The starting design is a 66-residue helical minibinder that lays its second and third helices against dihydrofolate reductase. Every structure and effect described here comes from prediction rather than measurement, and real binding may differ.

Target: MKLALIVAASKNEVIGVNGEIPWHIPEDFKWFKEKTLGHPVIMGRKTWESIGRPLPGRLNIVVSSTMTRGHENIIVVPTLQAGIKLAEEQGAEKAFVIGGERMYHEARPWVNDIYLTQVDTLVEYTAGADVAKFPIRHQFPPVHWRLQSGVKGVTQAERNPGLGYELQHWVRR

Starting design: MSEEEFMEEMKKELEKSESGDETRQNLYRFFLKSIELLKKLKKEGDEEDYKKLWKNVKKLFKTLKR

This is the structural model for those sequences.
């Protein structure tokens, strides 16, 4: 089985502020669905709480040591490794880590692919904000990761008129 | 396998899995919800998403049957 990360990050490596995504890019939602549909998705508890419902057409796996049977359409596992093992035992050819910051960090030893949406903005936040980051250069250095493809675009969303992005696929060298 | 045959097989497997195994029960609910989504995608003419979801869900279901 191959393990992938899928993430959207700003130029200053922000993926979330106070539990919310600080942009609206419909093209990124389409990319996310295209990559993950019909595959297992693995997330931390905070990411589960942020999305609020199971992603349709994906096997939702939530990593938490404290959650109990709280929702009938997810599977709770105590560790990331248990989630990966569950996906493998179900015969998945690919599984996606979809957040948050801690899950992306923990997944590093097992990741084969990174699907990164590079958002062409710098995200500002106040002191004391709960900021989640994806420090790609530090955690996934270019000496070990090769850009396989990139598709540039500009979102047509009214909330972010003219906001540029690049849909990138990175593979381990 | 048709969606109807797939759903009938899942219902039979769920009936056999009456134990307190929450993981297996949630797997069956995932498959039942996926079949509902497949029917919706087919009705709406969403062929690309339908083909992708069906391909991936069938692979997962084959393992569950073992």
């Amino acid at each position: 089985m191959k393990l992938a990360l899928i993430v959207a990050a700003s130029k200053n490596e922000v993926i979330g502020v106070n539990g919310e995504i600080p942009w609206h890019i419909p093209e990124d939602f389409k990319w996310f669905k295209e990559k993950t549909l019909g595959h297992p998705v693995i997330m931390g508890r905070k990411t589960w709480e942020s999305i609020g419902r199971p992603l349709p057409g994906r096997l939702n796996i939530v990593v938490s040591s404290t959650m109990t049977r709280g929702h009938e359409n997810i599977i709770v596992v105590p560790t990331l490794q248990a989630g990966i093992k569950l996906a493998e035992e179900q015969g998945a050819e690919k599984a996606f880590v979809i957040g948050g910051e801690r899950m992306y960090h923990e997944a590093r030893p097992w990741v084969n692919d990174i699907y990164l949406t590079q958002v062409d903005t710098l995200v500002e936040y106040t002191a004391g904000a709960d900021v989640a980051k994806f420090p790609i250069r530090h955690q996934f250095p270019p000496v070990h990761w090769r850009l396989q493809s990139g598709v540039k675009g500009v979102t047509q969303a009214e909330r972010n008129p003219g906001l540029g992005y690049e849909l990138q696929h990175w593979v381990r060298r | 396998m048709s969606e109807e045959e797939f759903m009938e097989e899942m219902k039979k497997e769920l009936e056999k899995s009456e134990s307190g195994d929450e993981t297996r029960q949630n797997l069956y609910r995932f498959f039942l919800k996926s079949i509902e989504l497949l029917k919706k995608l087919k009705k709406e003419g969403d062929e690309e998403d339908y083909k992708k979801l069906w391909k991936n869900v069938k692979k997962l279901f084959k393992t569950l049957k073992r």

Much of the site is made of loops. From the binder's second helix, L27, F30 and L37 cover the target's P56 to L59 stretch, T23 and L27 meet its I75, and E22, N26 and R29 face its R69, E72 and I74. The third helix runs past the target's K33 to H39 and on to Q90, A92 and E93, with salt bridges from binder D49 to target K33 and from binder K59 to target E93.

The first design changes E to K at position 22, and the predicted effect on binding is neutral. The glutamate forms a salt bridge with the target's R69, whereas the lysine hardly reaches it. Since even a charge reversal is tolerated, that bridge probably contributes little. The starting design stays in place.

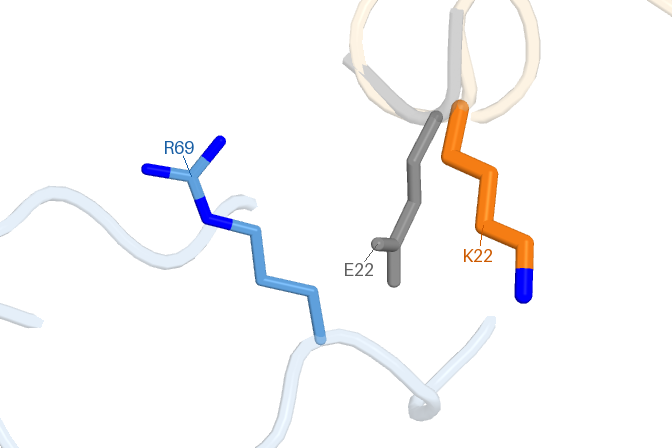
E to K at position 22 beside the target's R69, with the old side chain in gray, the new one in orange and the target's residues in blue. Here and below, any dashes link polar atoms that lie close in one sampled model; only those that persist from model to model count as bonds in the text.

With K to E at position 59, the binder is expected to be an inferior one. The lysine lies against the target's E93 and pairs with its charge. A glutamate puts acid next to acid, so attraction presumably turns into repulsion, and we keep the lysine.

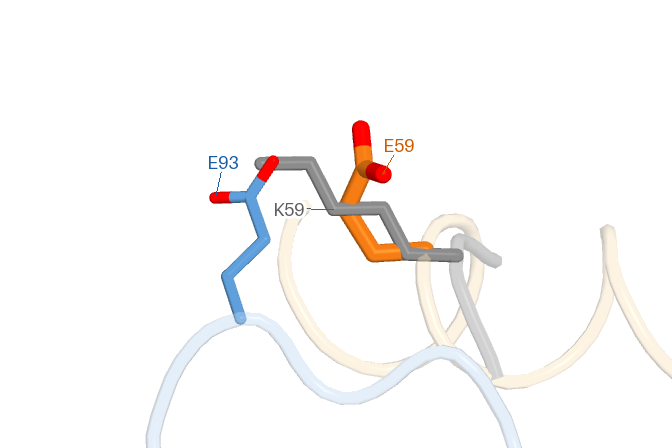
K to E at position 59, with the target's E93.

Next comes T to S at position 23, and the modelled binder is far looser than the best design so far. Threonine rests against the target's I75, on a strand, while serine only grazes it. The hydroxyl survives the mutation, which points to the missing methyl group as the cause.

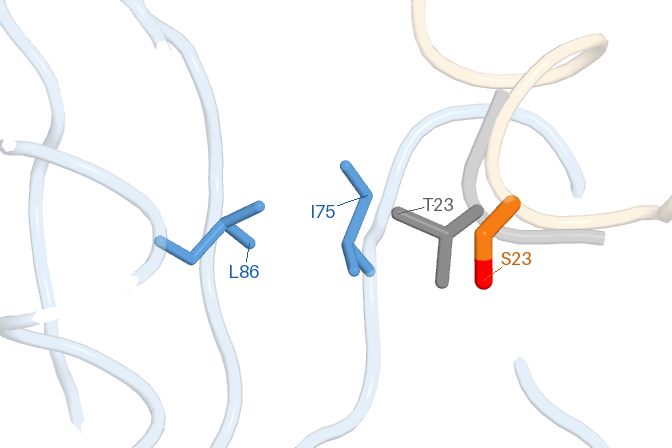
T to S at position 23, with the target's I75 and L86.

For L to A at position 60, predicted affinity declines sharply. The leucine reaches from the third helix to the target's Q90 and A92. With alanine the complex cannot be modelled reliably, so we can only guess that the small side chain leaves a gap at the interface or between the binder's helices.

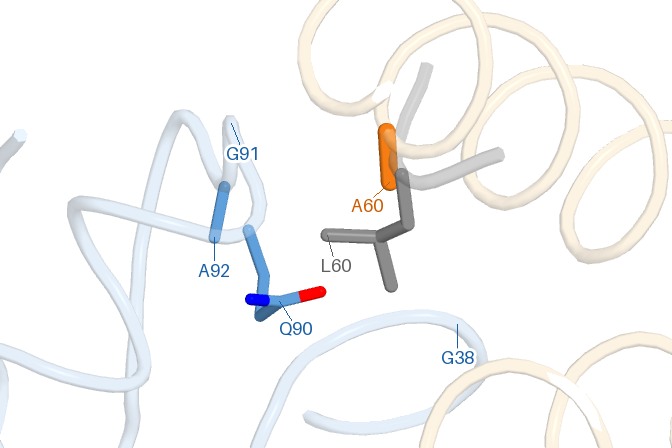
L to A at position 60, with the target's G38, Q90, G91 and A92.

Try L to W at position 53, and computed binding drops steeply. The leucine sits against the target's L37 and G57, in neighboring loops. The tryptophan variant finds no dependable placement, perhaps because its double ring is too large for that space.

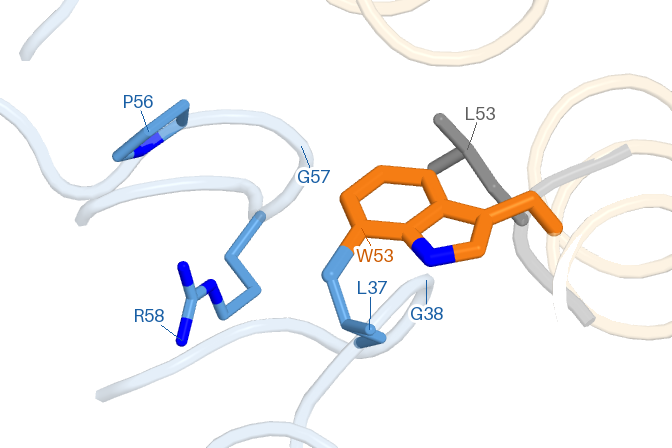
L to W at position 53, with the target's L37, G38 and P56 to R58.

With L to F at position 37 of the binder, predicted binding comes out weaker. Leucine touches the target's P56, and phenylalanine covers both P56 and G57. The binder's R66 also gains a hydrogen bond to the backbone of target E89. These added contacts do not explain the decline, and the leucine stays.

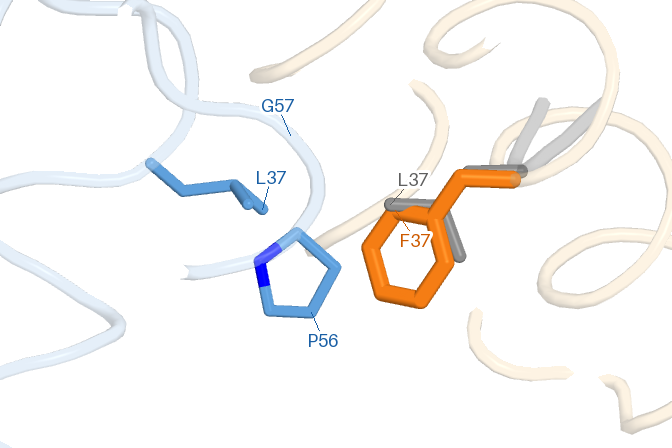
L to F at binder position 37, with the target's L37, P56 and G57.

For N to M at position 56, the prediction is favorable. The asparagine lies against the target's G38 and H39, hydrogen bonding to H39 and to the backbone of target L37. Methionine keeps only the G38 contact.

The surroundings shift too. Binder K55 gains a salt bridge to target E93, while binder L53 loses target L37, binder L60 loses target A92, and binder T63 gives up its hydrogen bond to the backbone of target Q90. A flexible nonpolar chain may cost less to bury here than an amide, though the contacts alone do not settle it. This becomes the best design so far, and M56 is carried forward.

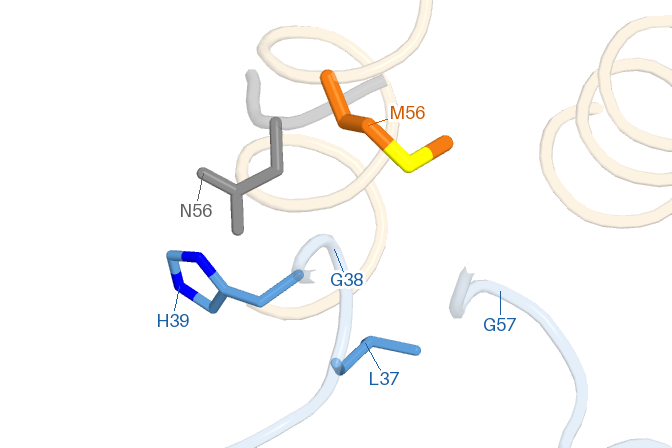
N to M at position 56, with the target's L37, G38, H39 and G57.

With L to H at position 27, we get what is predicted to be a much poorer binder. Leucine nestles among the target's L59, I75 and Q90, a largely nonpolar patch. Histidine yields no trustworthy arrangement of the complex, plausibly because a flat, polar ring suits that patch badly.

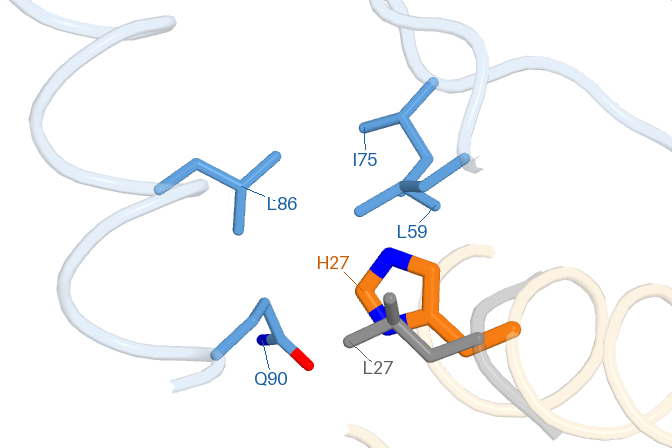
L to H at position 27, with the target's L59, I75, L86 and Q90.

Now the mutation is E to P at position 22, and the binder is modelled as tighter than the best design so far. Proline still leans on the target's R69 but cannot form the salt bridge, which the lysine variant already suggested is dispensable. The position is near the start of the second helix, where proline is often comfortable and may steady the backbone. P22 joins M56 in the new best design so far.

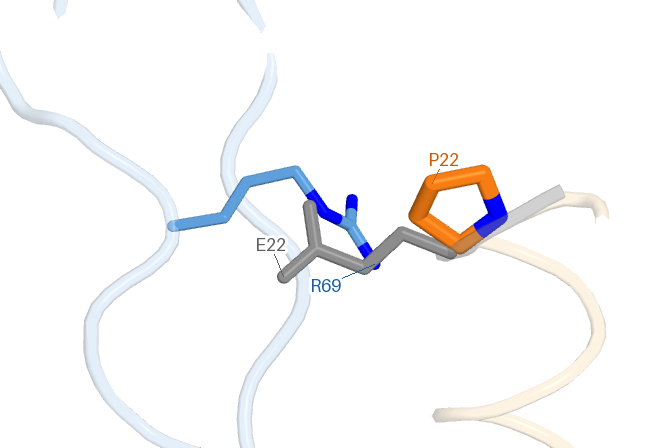
E to P at position 22, with the target's R69.

For R to V at position 29, expected affinity falls a long way. In the current background the arginine lies along the target's E72, though without the salt bridge it had at the start. Valine makes no lasting contact with the target, and a new hydrogen bond from binder K59 to the backbone of target G91 does not compensate. Reach probably matters here, and valine is also less at home in a helix.

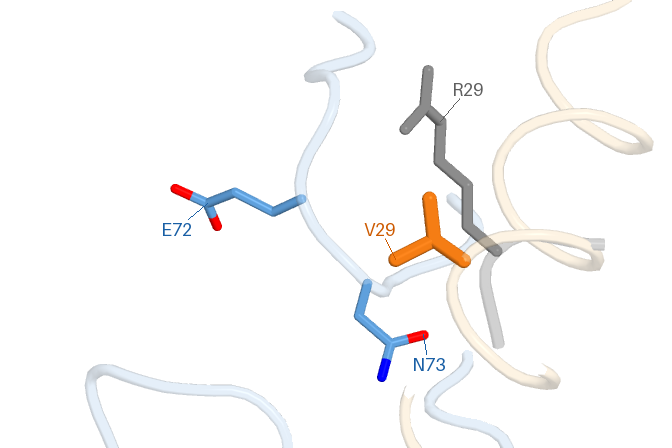
R to V at position 29, with the target's E72 and N73.

Change T to V at position 23, and computed binding holds steady. The threonine by now donates or accepts a hydrogen bond with the target's R69 as well as touching I75. Valine drops that bond but keeps the I75 contact. Taken with the serine result, this suggests that the branched shape counts for more than the hydroxyl. With nothing gained, T23 stays.

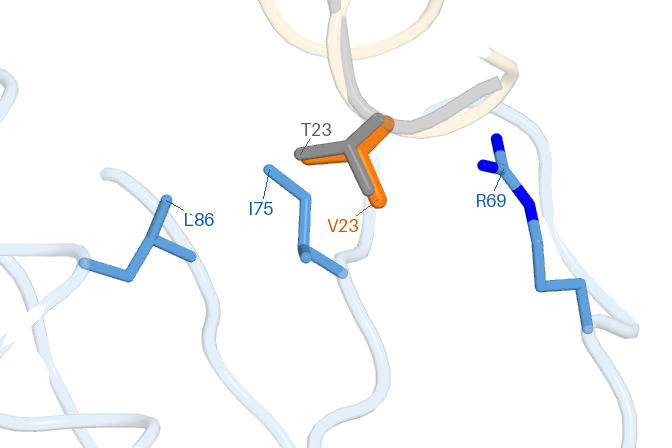
T to V at position 23, with the target's R69, I75 and L86.

With F to Y at position 30, predicted binding is far weaker than for the best design so far. Both rings lie over the target's G57, R58 and L59, and tyrosine adds hydrogen bonds to the backbone of R58 and L59. On contacts alone that would look like a gain. One possibility is that burying a polar group against this loop costs more than the bonds return.

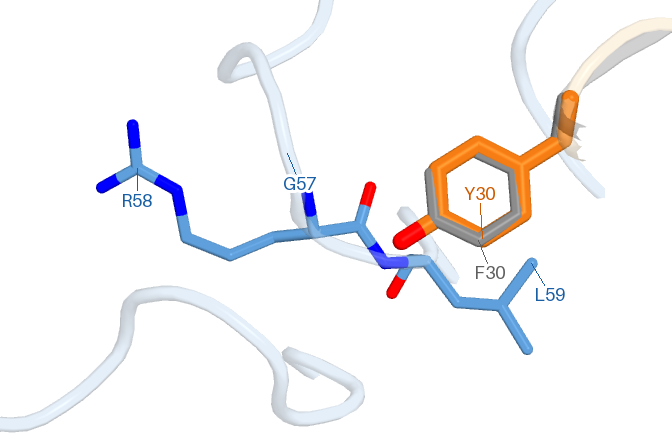
F to Y at position 30, with the target's G57, R58 and L59.

The call on T to Y at position 23 is strongly unfavorable in the model. Tyrosine abandons the threonine's contacts with the target's R69 and I75, reaching instead to L86 and hydrogen bonding to Q90 on a target helix. Like serine, it fails to hold I75, which appears to need a compact, branched partner.

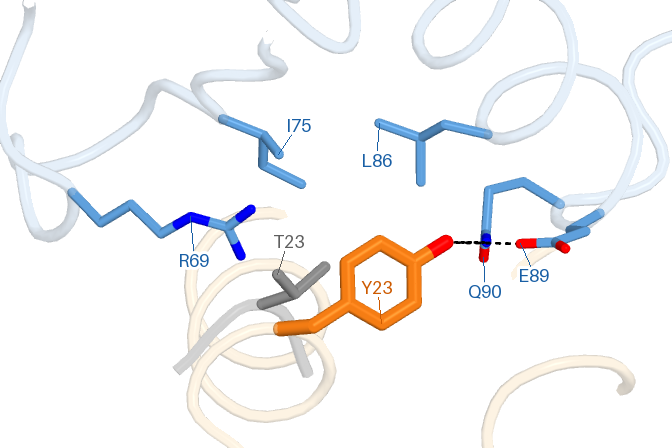
T to Y at position 23, with the target's R69, I75, L86, E89 and Q90.

Putting in F to H at position 30 gives a binder predicted to be inferior. Histidine keeps the target's R58 and L59 but lets go of G57, and binder N26 loses its contact with target E72. The smaller, more polar ring seems to cover the loop less well, although the penalty is milder than with tyrosine.

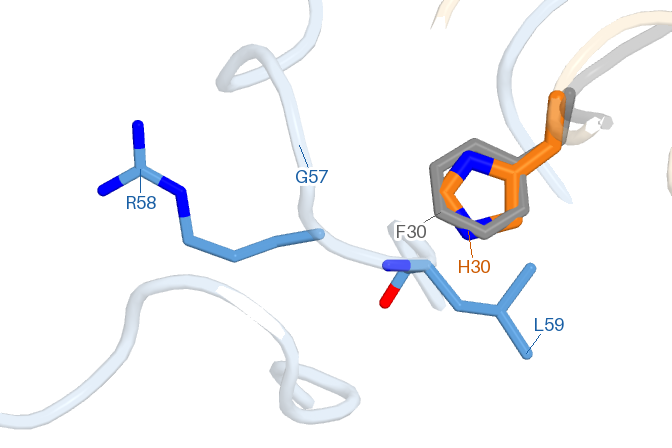
F to H at position 30, with the target's G57, R58 and L59.

Here the mutation is L to Y at position 27, and the binder is expected to be much looser. The leucine's fit among the target's L59, I75 and Q90 gives way to a complex that cannot be placed with any certainty. As with histidine, a rigid ring bearing a polar group is probably the wrong match for this patch.

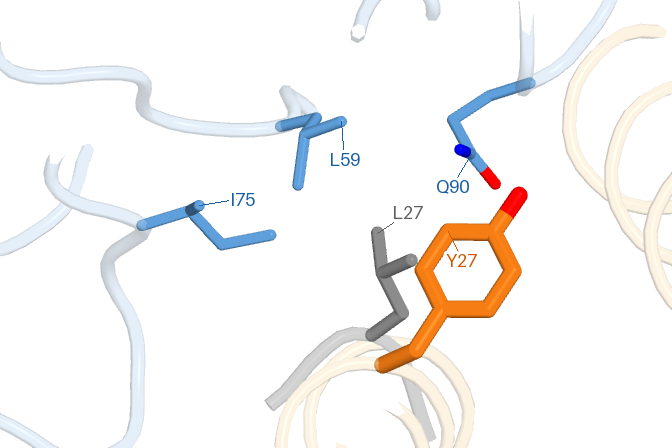
L to Y at position 27, with the variant laid onto the earlier design's pose beside the target's L59, I75 and Q90.

For L to P at position 60, modelled affinity declines greatly. In this background the leucine only brushes the target's Q90, and proline actually makes closer contact. Binder M56 picks up target H39, but binder F30 loses target G57 and binder T63 no longer rests on Q90. Proline within a helix is likely to distort it, and the alanine result also fits the idea that leucine supports the binder's own structure.

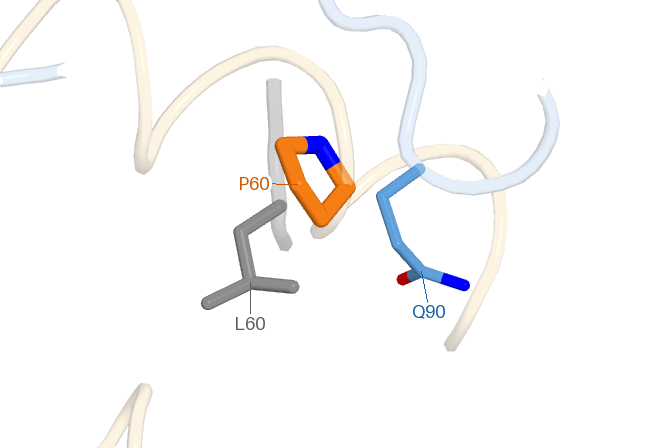
L to P at position 60, with the target's Q90.

Swap F to Q at position 30, and predicted binding drops heavily. Of the phenylalanine's partners on the target, glutamine retains only L59. The binder's R29 gains a hydrogen bond to the backbone of target E72, its K33 gains one to target N73, and its M56 reaches target G57. Meanwhile its T23 and N26 lose their packing against target I75 and E72, respectively. As with tyrosine and histidine, added polarity seems a poor trade for the plain phenyl ring.

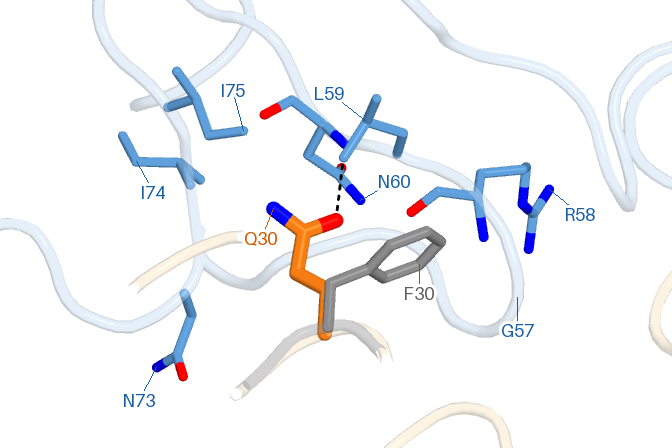
F to Q at position 30, with the target's G57 to N60 and N73 to I75.

The best design overall carries N to M at position 56 and E to P at position 22. It is predicted to bind better than the starting design, and its interface is modelled with confidence.

Final design: MSEEEFMEEMKKELEKSESGDPTRQNLYRFFLKSIELLKKLKKEGDEEDYKKLWKMVKKLFKTLKR

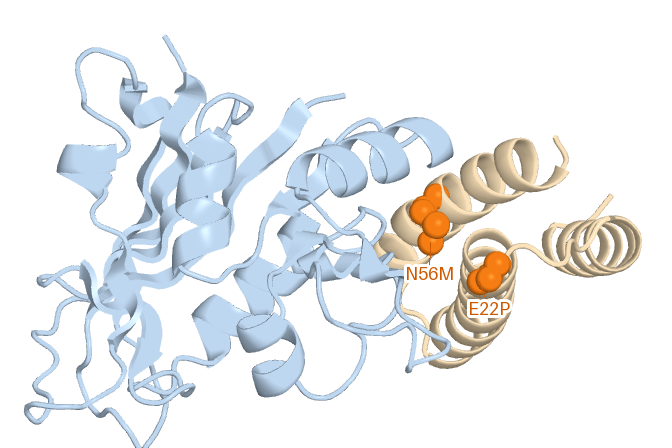
The whole final complex, with the target in pale blue, the binder in pale orange and the side chains that differ from the start as orange spheres.

For this target, the predictions favor a closely fitted, mostly nonpolar center. That means leucine at binder position 27 against the target's L59 and I75, phenylalanine at 30 over its G57 to L59 loop, and a small branched residue, threonine or valine, at 23 against its I75. Leucine is preferred to larger aromatics at binder positions 37 and 53, and to alanine or proline at 60. Methionine at 56 suits the target's G38 better than asparagine does.

Around that center, the predictions favor a long arginine at 29 toward the target's E72 and a positive charge at 59 opposite its E93. Position 22 needs no charge and does best with proline among the residues tried. They argue against polar replacements at 27 and 30, shrinking or greatly enlarging 23, putting an acid beside the target's E93, and giving up a good nonpolar fit at the center just to add hydrogen bonds.